# Design review: an antibody Fv against a bacterial DUF3553 domain-containing protein

The starting design was an antibody Fv modelled against a bacterial DUF3553 domain-containing protein. Its heavy chain lay across the target's strands, while its light chain met nearby loops and a short helix.

Target: MTALPYVYRWNRQGRKGQHCEVIARGTMNSCCVRFGDGYTMVTSRNALAKVKEGTNVSPATHPA

Starting design: VH: QVQLQQSGAELARPGASVKLSCKASGYTSTNVFNSWVKQRTGQGLEWIGENHIKYNAAYHNEKFRGKATLTADKSSSTAYVQLSSLTSEDSAVYFCAREIVGRDKLYWGQGTLVTVSA VL: DVLMTQTPLSLPVSLGDQASISCRSSQSLVDDDGDTLLEWYLQKPGQSPKLLIYKVSKRASGVPDRFSGSGSGTDFTLKISRVEAEDLGVYYCFQTFDENNTFGGGTKLEIK

In silico complex, binder last:
């Protein structure tokens, strides 16, 4: 896989900040995710943030 | 008709372990989430955790880490919770609940009573 | 952890009355997509819990339209427009926003 569309926001299994994909999604907020190393777990979809392309921000910040 | 059948009542001594089961029938999908809920007599509900039947992937309430272990057998459509190092605080009814992906409905088992006494 | 506080603890009613049950969370339950992660369950005496409402106001399959949910942020209400005998039992709110999902303490709906 060249990119994984989500970043894990919580720290279950030490996974905070790691990218993952959703491999099953329930209606009641449950999802099953897979990380880049193949590890799978169930979590809340609230633990996920979509990875977004970088953008230039207001003058109050210093882009790289 | 989807049905969840839970295993029979357990009588155990402190320090023992028990393994409860929740077997489903009436559907063929393995793309299924199964949850466990605890209710002590006269008390409210506590969420223990859930797992995915196909991937055998789990998610535990941190309060139950080391106490409860969730597993699944996709070939029999059965979910398990093993409760270890039992104390009187583990005496409760344990319910399973199941979401079949693609259906907007939650199915429940009948509950299993666990009694821990010296 | 998110504390879920339900009021009242007991709600005596006559059949046919309107009933309102409140649930308050210790923090906002609104996720990044704008969904509010609040559910309502009913447990009738001697039975398993049953899902009534999810995402504040969406009725689960088979739930009568006399049940409605409302609220936002941290304050939520379940209303029953005309209480029937089969509606008696204990109502629980439930949040799935935080790392550890939690139920409220319950509200017993009972006959006066």
């Amino acid at each position: 896989m060249t990119a994984l569309p989500y970043v894990y926001r919580w720290n279950r299994q030490g996974r905070k900040g790691q990218h993952c994909e959703v491999i099953a999604r329930g209606t009641m907020n449950s999802c099953c995710v897979r990380f880049g190393d193949g590890y799978t777990m169930v979590t809340s979809r609230n633990a996920l943030a979509k990875v977004k392309e970088g953008t230039n921000v207001s003058p109050a910040t210093h882009p790289a | 008709q989807v049905q969840l059948q839970q295993s029979g009542a357990e009588l155990a001594r402190p320090g023992a372990s028990v393994k409860l089961s929740c077997k489903a029938s009436g559907y063929t999908s393995t793309n299924v989430f199964n949850s466990w809920v605890k209710q002590r007599t006269g008390q409210g509900l506590e969420w223990i955790g859930e797992n995915h039947i196909k991937y055998n992937a789990a998610y535990h309430n941190e309060k139950f880490r080391g106490k409860a272990t969730l597993t699944a057998d996709k070939s029999s459509s059965t979910a398990y919770v093993q409760l270890s190092s039992l104390t009187s605080e583990d005496s409760a009814v344990y319910f399973c609940a199941r979401e079949i992906v693609g259906r907007d409905k939650l199915y429940w088992g009948q509950g299993t009573l666990v009694t821990v006494s010296a | 952890d998110v504390l879920m506080t339900q009021t009242p603890l007991s709600l005596p009613v006559s059949l046919g009355d309107q009933a309102s049950i409140s649930c308050r969370s210790s923090q906002s339950l609104v996720d990044d997509d704008g969904d509010t992660l609040l559910e309502w369950y009913l447990q009738k005496p001697g039975q398993s819990p049953k899902l009534l409402i999810y995402k504040v106001s969406k009725r689960a399959s088979g739930v009568p339209d006399r049940f409605s949910g409302s609220g936002s942020g941290t304050d939520f209400t379940l209303k029953i427009s005309r209480v029937e005998a089969e509606d008696l039992g204990v109502y629980y709110c439930f949040q799935t926003f935080d790392e550890n999902n939690t139920f409220g303490g319950g509200t017993k709906l009972e006959i006066k």

Binder residues carry H: or L: and are numbered sequentially along each chain; unprefixed residues are the target's. H:F33 and CDR-H2 covered the patch around A24, C32 and V42, and CDR-L1 aspartates paired with R9 and R45. All structures and outcomes were computed, and none was confirmed experimentally. Each variant was compared with the baseline, the best design up to that point.

## H:A57Y and L:D98Y

H:A57 rested against T40 and M41, while L:D98 grazed W10. The swaps were predicted to be very harmful, and the variant could not be placed reliably. Tyrosine may have been too bulky at H:57, though neither swap was tested alone.

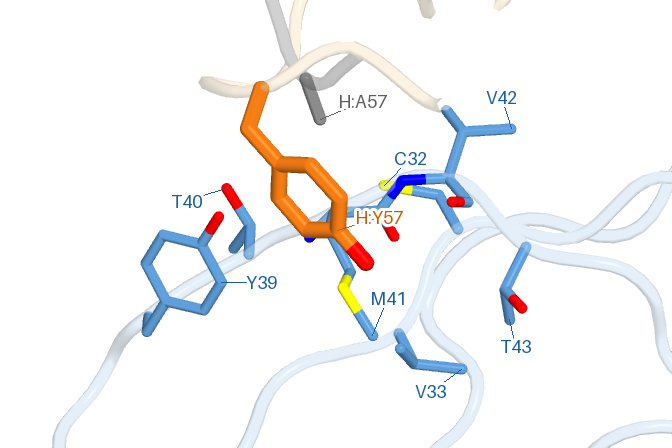
H:A57Y overlaid on the baseline pose near T40 and M41, with the old side chain gray, the new one orange and target residues blue. Dashes in these pictures mark polar contacts in a single prediction; some don't hold up in repeat predictions, and the text doesn't count them.

## H:F33L, H:V101Y and L:D33I

H:F33 covered A24, G26, S30, C31, C32 and V42; H:V101 brushed R25; and L:D33 formed a salt bridge with R45. This combination was predicted to be very harmful. No dependable pose emerged, perhaps because the central ring or the charge pair was lost.

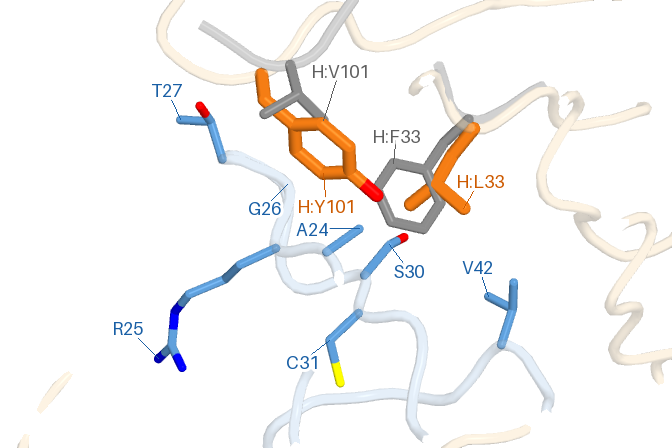
H:F33L and H:V101Y overlaid on the baseline pose near A24, R25 and V42.

## H:Y59L and L:D98E

H:Y59 lay against R12, V42 and T43, and L:D98 skimmed W10. The pair was predicted to be harmless, without benefit. Leucine kept R12 and V42 and glutamate stayed marginal, suggesting that the T43 contact was dispensable.

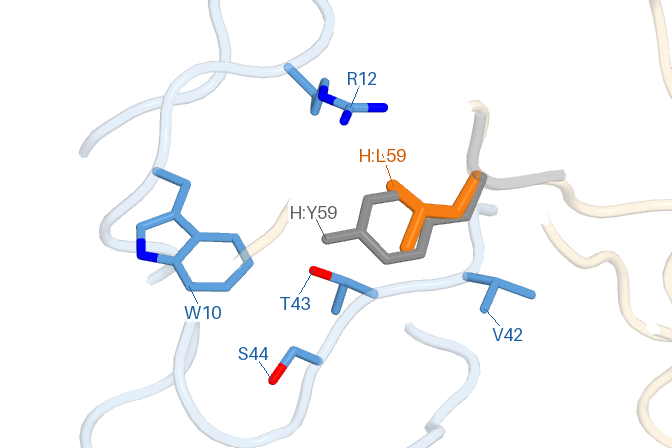
H:Y59L beside R12, V42 and T43.

## H:H52F and H:A58I

H:H52 sat on A24 and C32, and H:A58 shared a backbone hydrogen bond with V42. Predicted to be helpful, these swaps became the baseline. Both positions kept their partners, while neighbouring H:Y59 gained packing on W10 and a hydrogen bond to R12. Phenylalanine may suit the nonpolar patch better, and isoleucine may steady the strand pairing, but their effects were not separated.

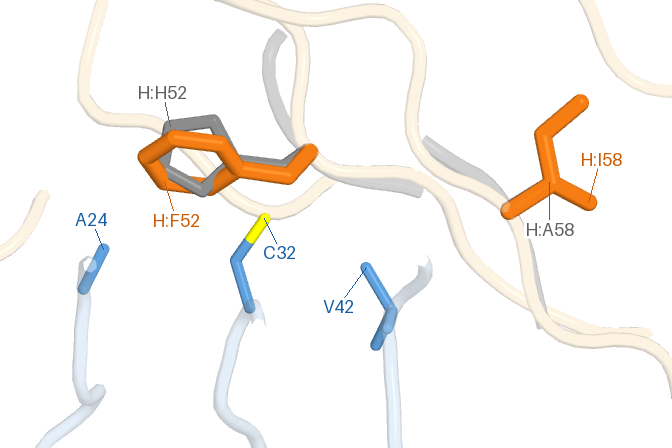
H:H52F and H:A58I with A24, C32 and V42.

## H:D104P and L:F97Y

H:D104 lightly touched T27 and M28; L:F97 held N46 through packing and a backbone hydrogen bond. The predicted effect was neutral, so the baseline stayed. Proline settled against T27, and tyrosine preserved the N46 contacts, its hydroxyl apparently adding little.

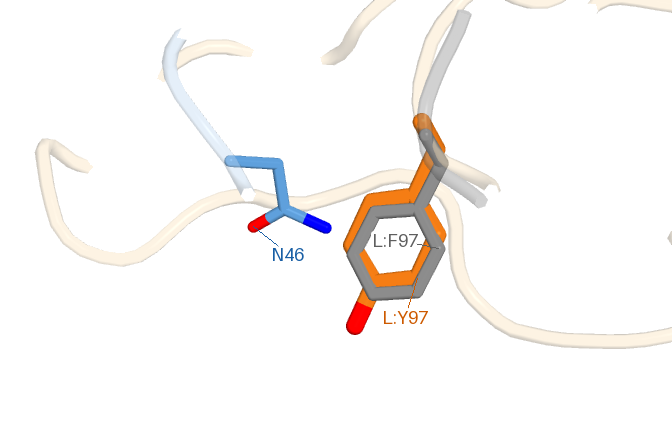
L:F97Y beside N46.

## H:E50S, H:F52I and L:T96M

H:E50 hydrogen-bonded to S30 and touched V42, H:F52 covered A24 and C32, and L:T96 made backbone hydrogen bonds with N29 and S44. Together the swaps were predicted to be very harmful. Serine lost S30, isoleucine traded A24 for V42, and methionine added packing on M28 and N29. The heavy-chain losses plausibly outweighed that addition.

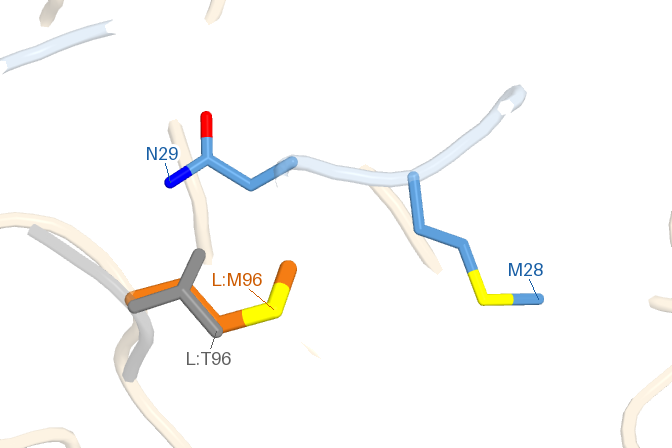
L:T96M beside M28 and N29.

## H:F52I and H:L106E

H:F52 lay on A24 and C32, whereas H:L106 had no consistent partner. This variant was also predicted to be very harmful. Isoleucine again left A24, H:Y59 again lost its hydrogen bond to R12, and glutamate found no steady contact. The repetition cast suspicion on H:F52I, although the new charge could have contributed.

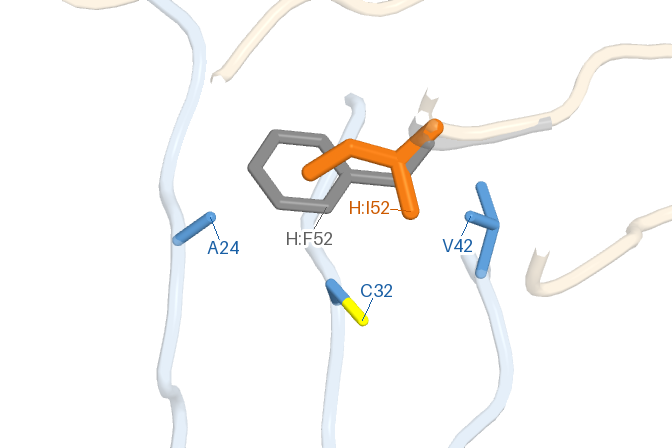
H:F52I with A24, C32 and V42.

## H:Y59N and L:K55R

H:Y59 touched W10, R12, V42 and T43, with a hydrogen bond to R12; L:K55 just reached T27. The swaps were predicted to be harmless and were not kept. Asparagine retained the R12 bond and V42 contact. Arginine bonded to the backbone of T27 and M28 but approached positively charged R45, so gains and costs may have cancelled.

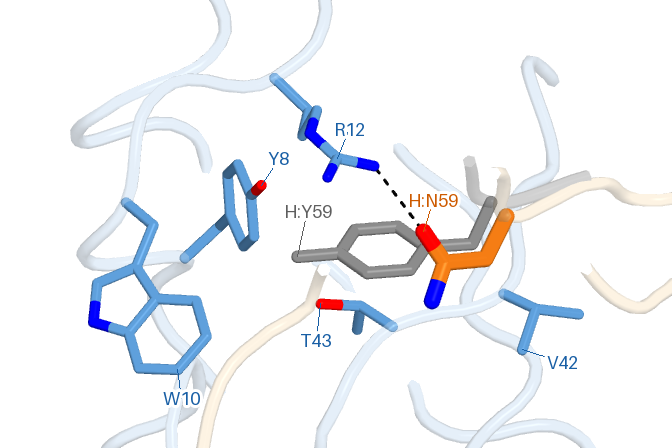
H:Y59N among W10, R12, V42 and T43.

## H:R103D and H:D104P

Both residues grazed T27, and H:D104 also brushed M28. Replacing them was predicted to be neutral. The new aspartate had no steady partner and proline stayed marginal, consistent with this stretch contributing little.

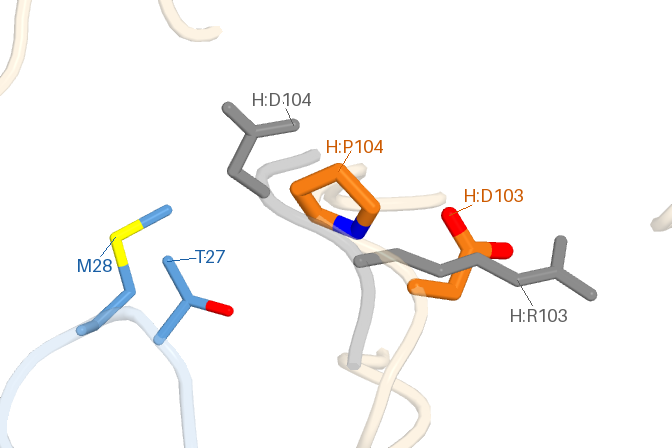
H:R103D and H:D104P near T27 and M28.

## H:F52H, H:I58A and H:K105Y

H:F52 contacted A24 and C32, H:I58 paired with the V42 backbone, and H:K105 skimmed M28. The variant was predicted to be harmful. Those contacts persisted, although L:T96 lost its backbone bond to S44. Undoing the earlier helpful pair was the likely cause, but H:K105Y could not be excluded.

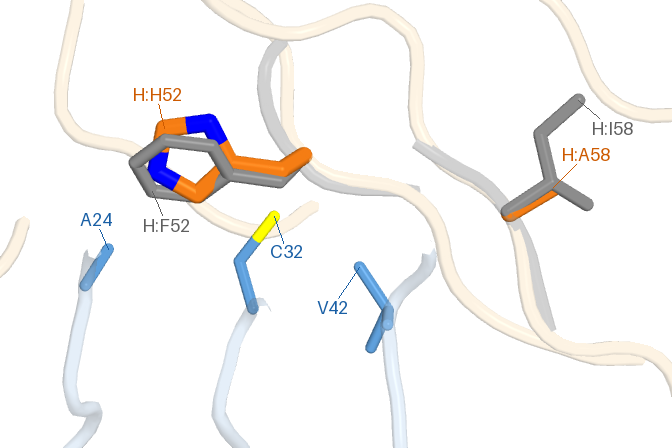
H:F52H and H:I58A with A24, C32 and V42.

## H:F33M, H:K105Y and L:F97A

H:F33 sat against G26, S30, C31 and V42, H:K105 grazed M28, and L:F97 held N46. The set was predicted to be very harmful and yielded no trustworthy pose. Removing the aromatic rings probably cost important packing; H:F33 had also been replaced in an earlier variant that could not be placed.

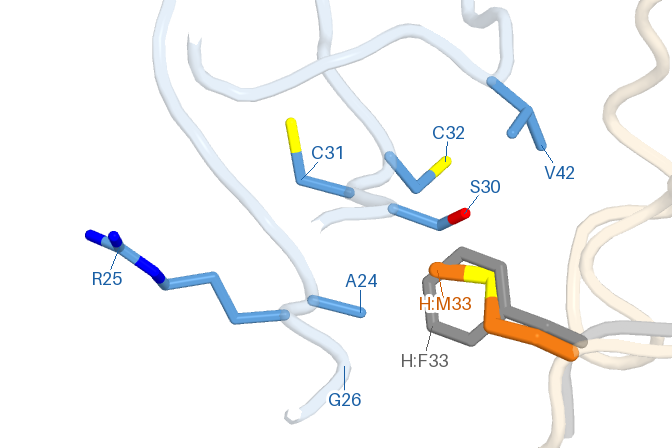
H:F33M among G26, S30, C31 and V42.

## H:N51H, H:E99L and L:Y54M

H:N51 brushed V42. H:E99 lay along G26, T27 and M28, hydrogen-bonding to the T27 backbone, and L:Y54 covered T27 and M28. Changing them was predicted to be very harmful. Leucine kept only G26, methionine scarcely reached T27, and histidine had no stable contact, suggesting a lost grip on this target loop.

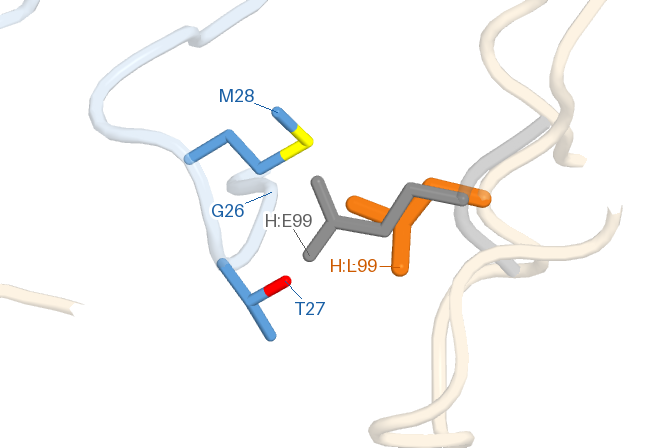
H:E99L beside G26, T27 and M28.

## L:F97Y, L:D98G and L:N101P

L:F97 held N46, L:D98 skimmed W10, and L:N101 had no regular partner. This variant was predicted to be helpful and became the baseline. The swapped positions kept the same contacts, while L:T96 gained packing on N29. Since L:F97Y had appeared in a neutral variant, glycine and proline may have helped by shaping CDR-L3; the contacts alone explained little.

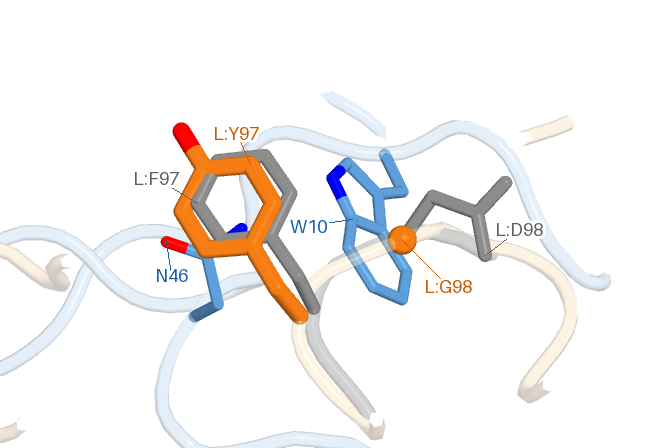
L:F97Y and L:D98G near N46 and W10.

## H:R103D and H:D104P

In the updated baseline, both residues hydrogen-bonded to T27, H:R103 through a backbone bond. The pair was again predicted to be harmless and was not kept. Those bonds disappeared, but proline and H:E99 packed against T27, possibly compensating.

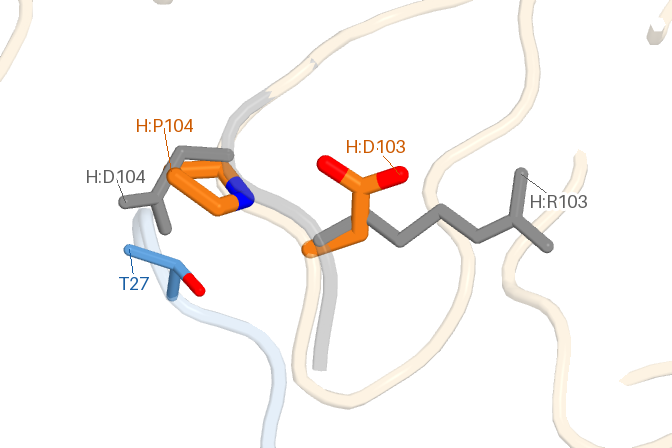
H:R103D and H:D104P beside T27.

## H:F52L, H:I58F and L:K55I

H:F52 covered A24 and C32, H:I58 paired with V42, and L:K55 bonded to the T27 backbone near positively charged R25. These swaps were predicted to be harmful. Leucine lost A24, isoleucine made only glancing contacts, and H:Y59 lost its W10 packing and R12 hydrogen bond. The V42 pairing survived. The result fitted a preference for a ring at H:52, without isolating it.

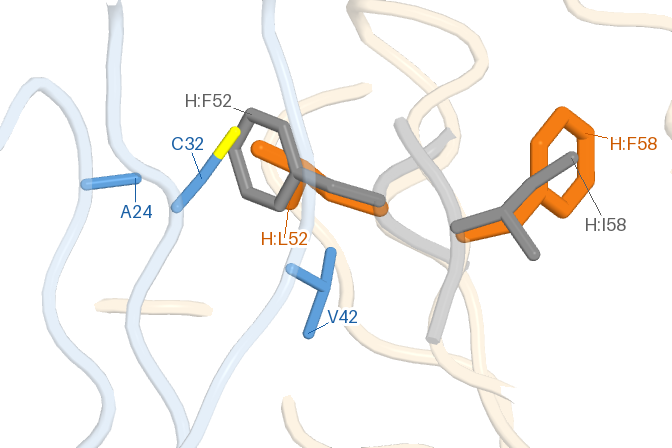
H:F52L and H:I58F with A24, C32 and V42.

## Final design: H:H52F, H:A58I, L:F97Y, L:D98G and L:N101P

The best design carried these five swaps. Together they were predicted to be very helpful relative to the start, and the interface was modelled with confidence.

Final design: VH: QVQLQQSGAELARPGASVKLSCKASGYTSTNVFNSWVKQRTGQGLEWIGENFIKYNAIYHNEKFRGKATLTADKSSSTAYVQLSSLTSEDSAVYFCAREIVGRDKLYWGQGTLVTVSA VL: DVLMTQTPLSLPVSLGDQASISCRSSQSLVDDDGDTLLEWYLQKPGQSPKLLIYKVSKRASGVPDRFSGSGSGTDFTLKISRVEAEDLGVYYCFQTYGENPTFGGGTKLEIK

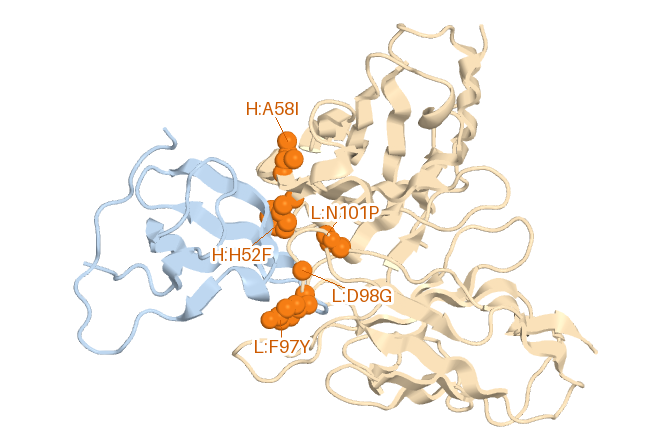
The final complex, with the target pale blue, the binder pale orange and side chains changed from the start as orange spheres.

## What this target wanted from a binder

The predictions favored phenylalanines at H:33 and H:52 over the A24, C32 and V42 patch, with small H:A57 nearby and H:I58 pairing with the V42 backbone. They also favored keeping H:E50 bonded to S30, and H:E99 and L:Y54 against the loop around T27 and M28. Elsewhere on the light chain, the favored design offered CDR-L1 aspartates to R9, R25, R45 and K50, L:T96 to N29, and an aromatic L:97 to N46, with glycine at L:98 and proline at L:101.

H:59, H:103 and H:104 tolerated change. Because swaps always came in groups, individual blame remained uncertain, but the predictions argued against non-aromatic residues at H:33 or H:52, bulk at H:57, and removing the hydrogen-bonding glutamates at H:50 and H:99.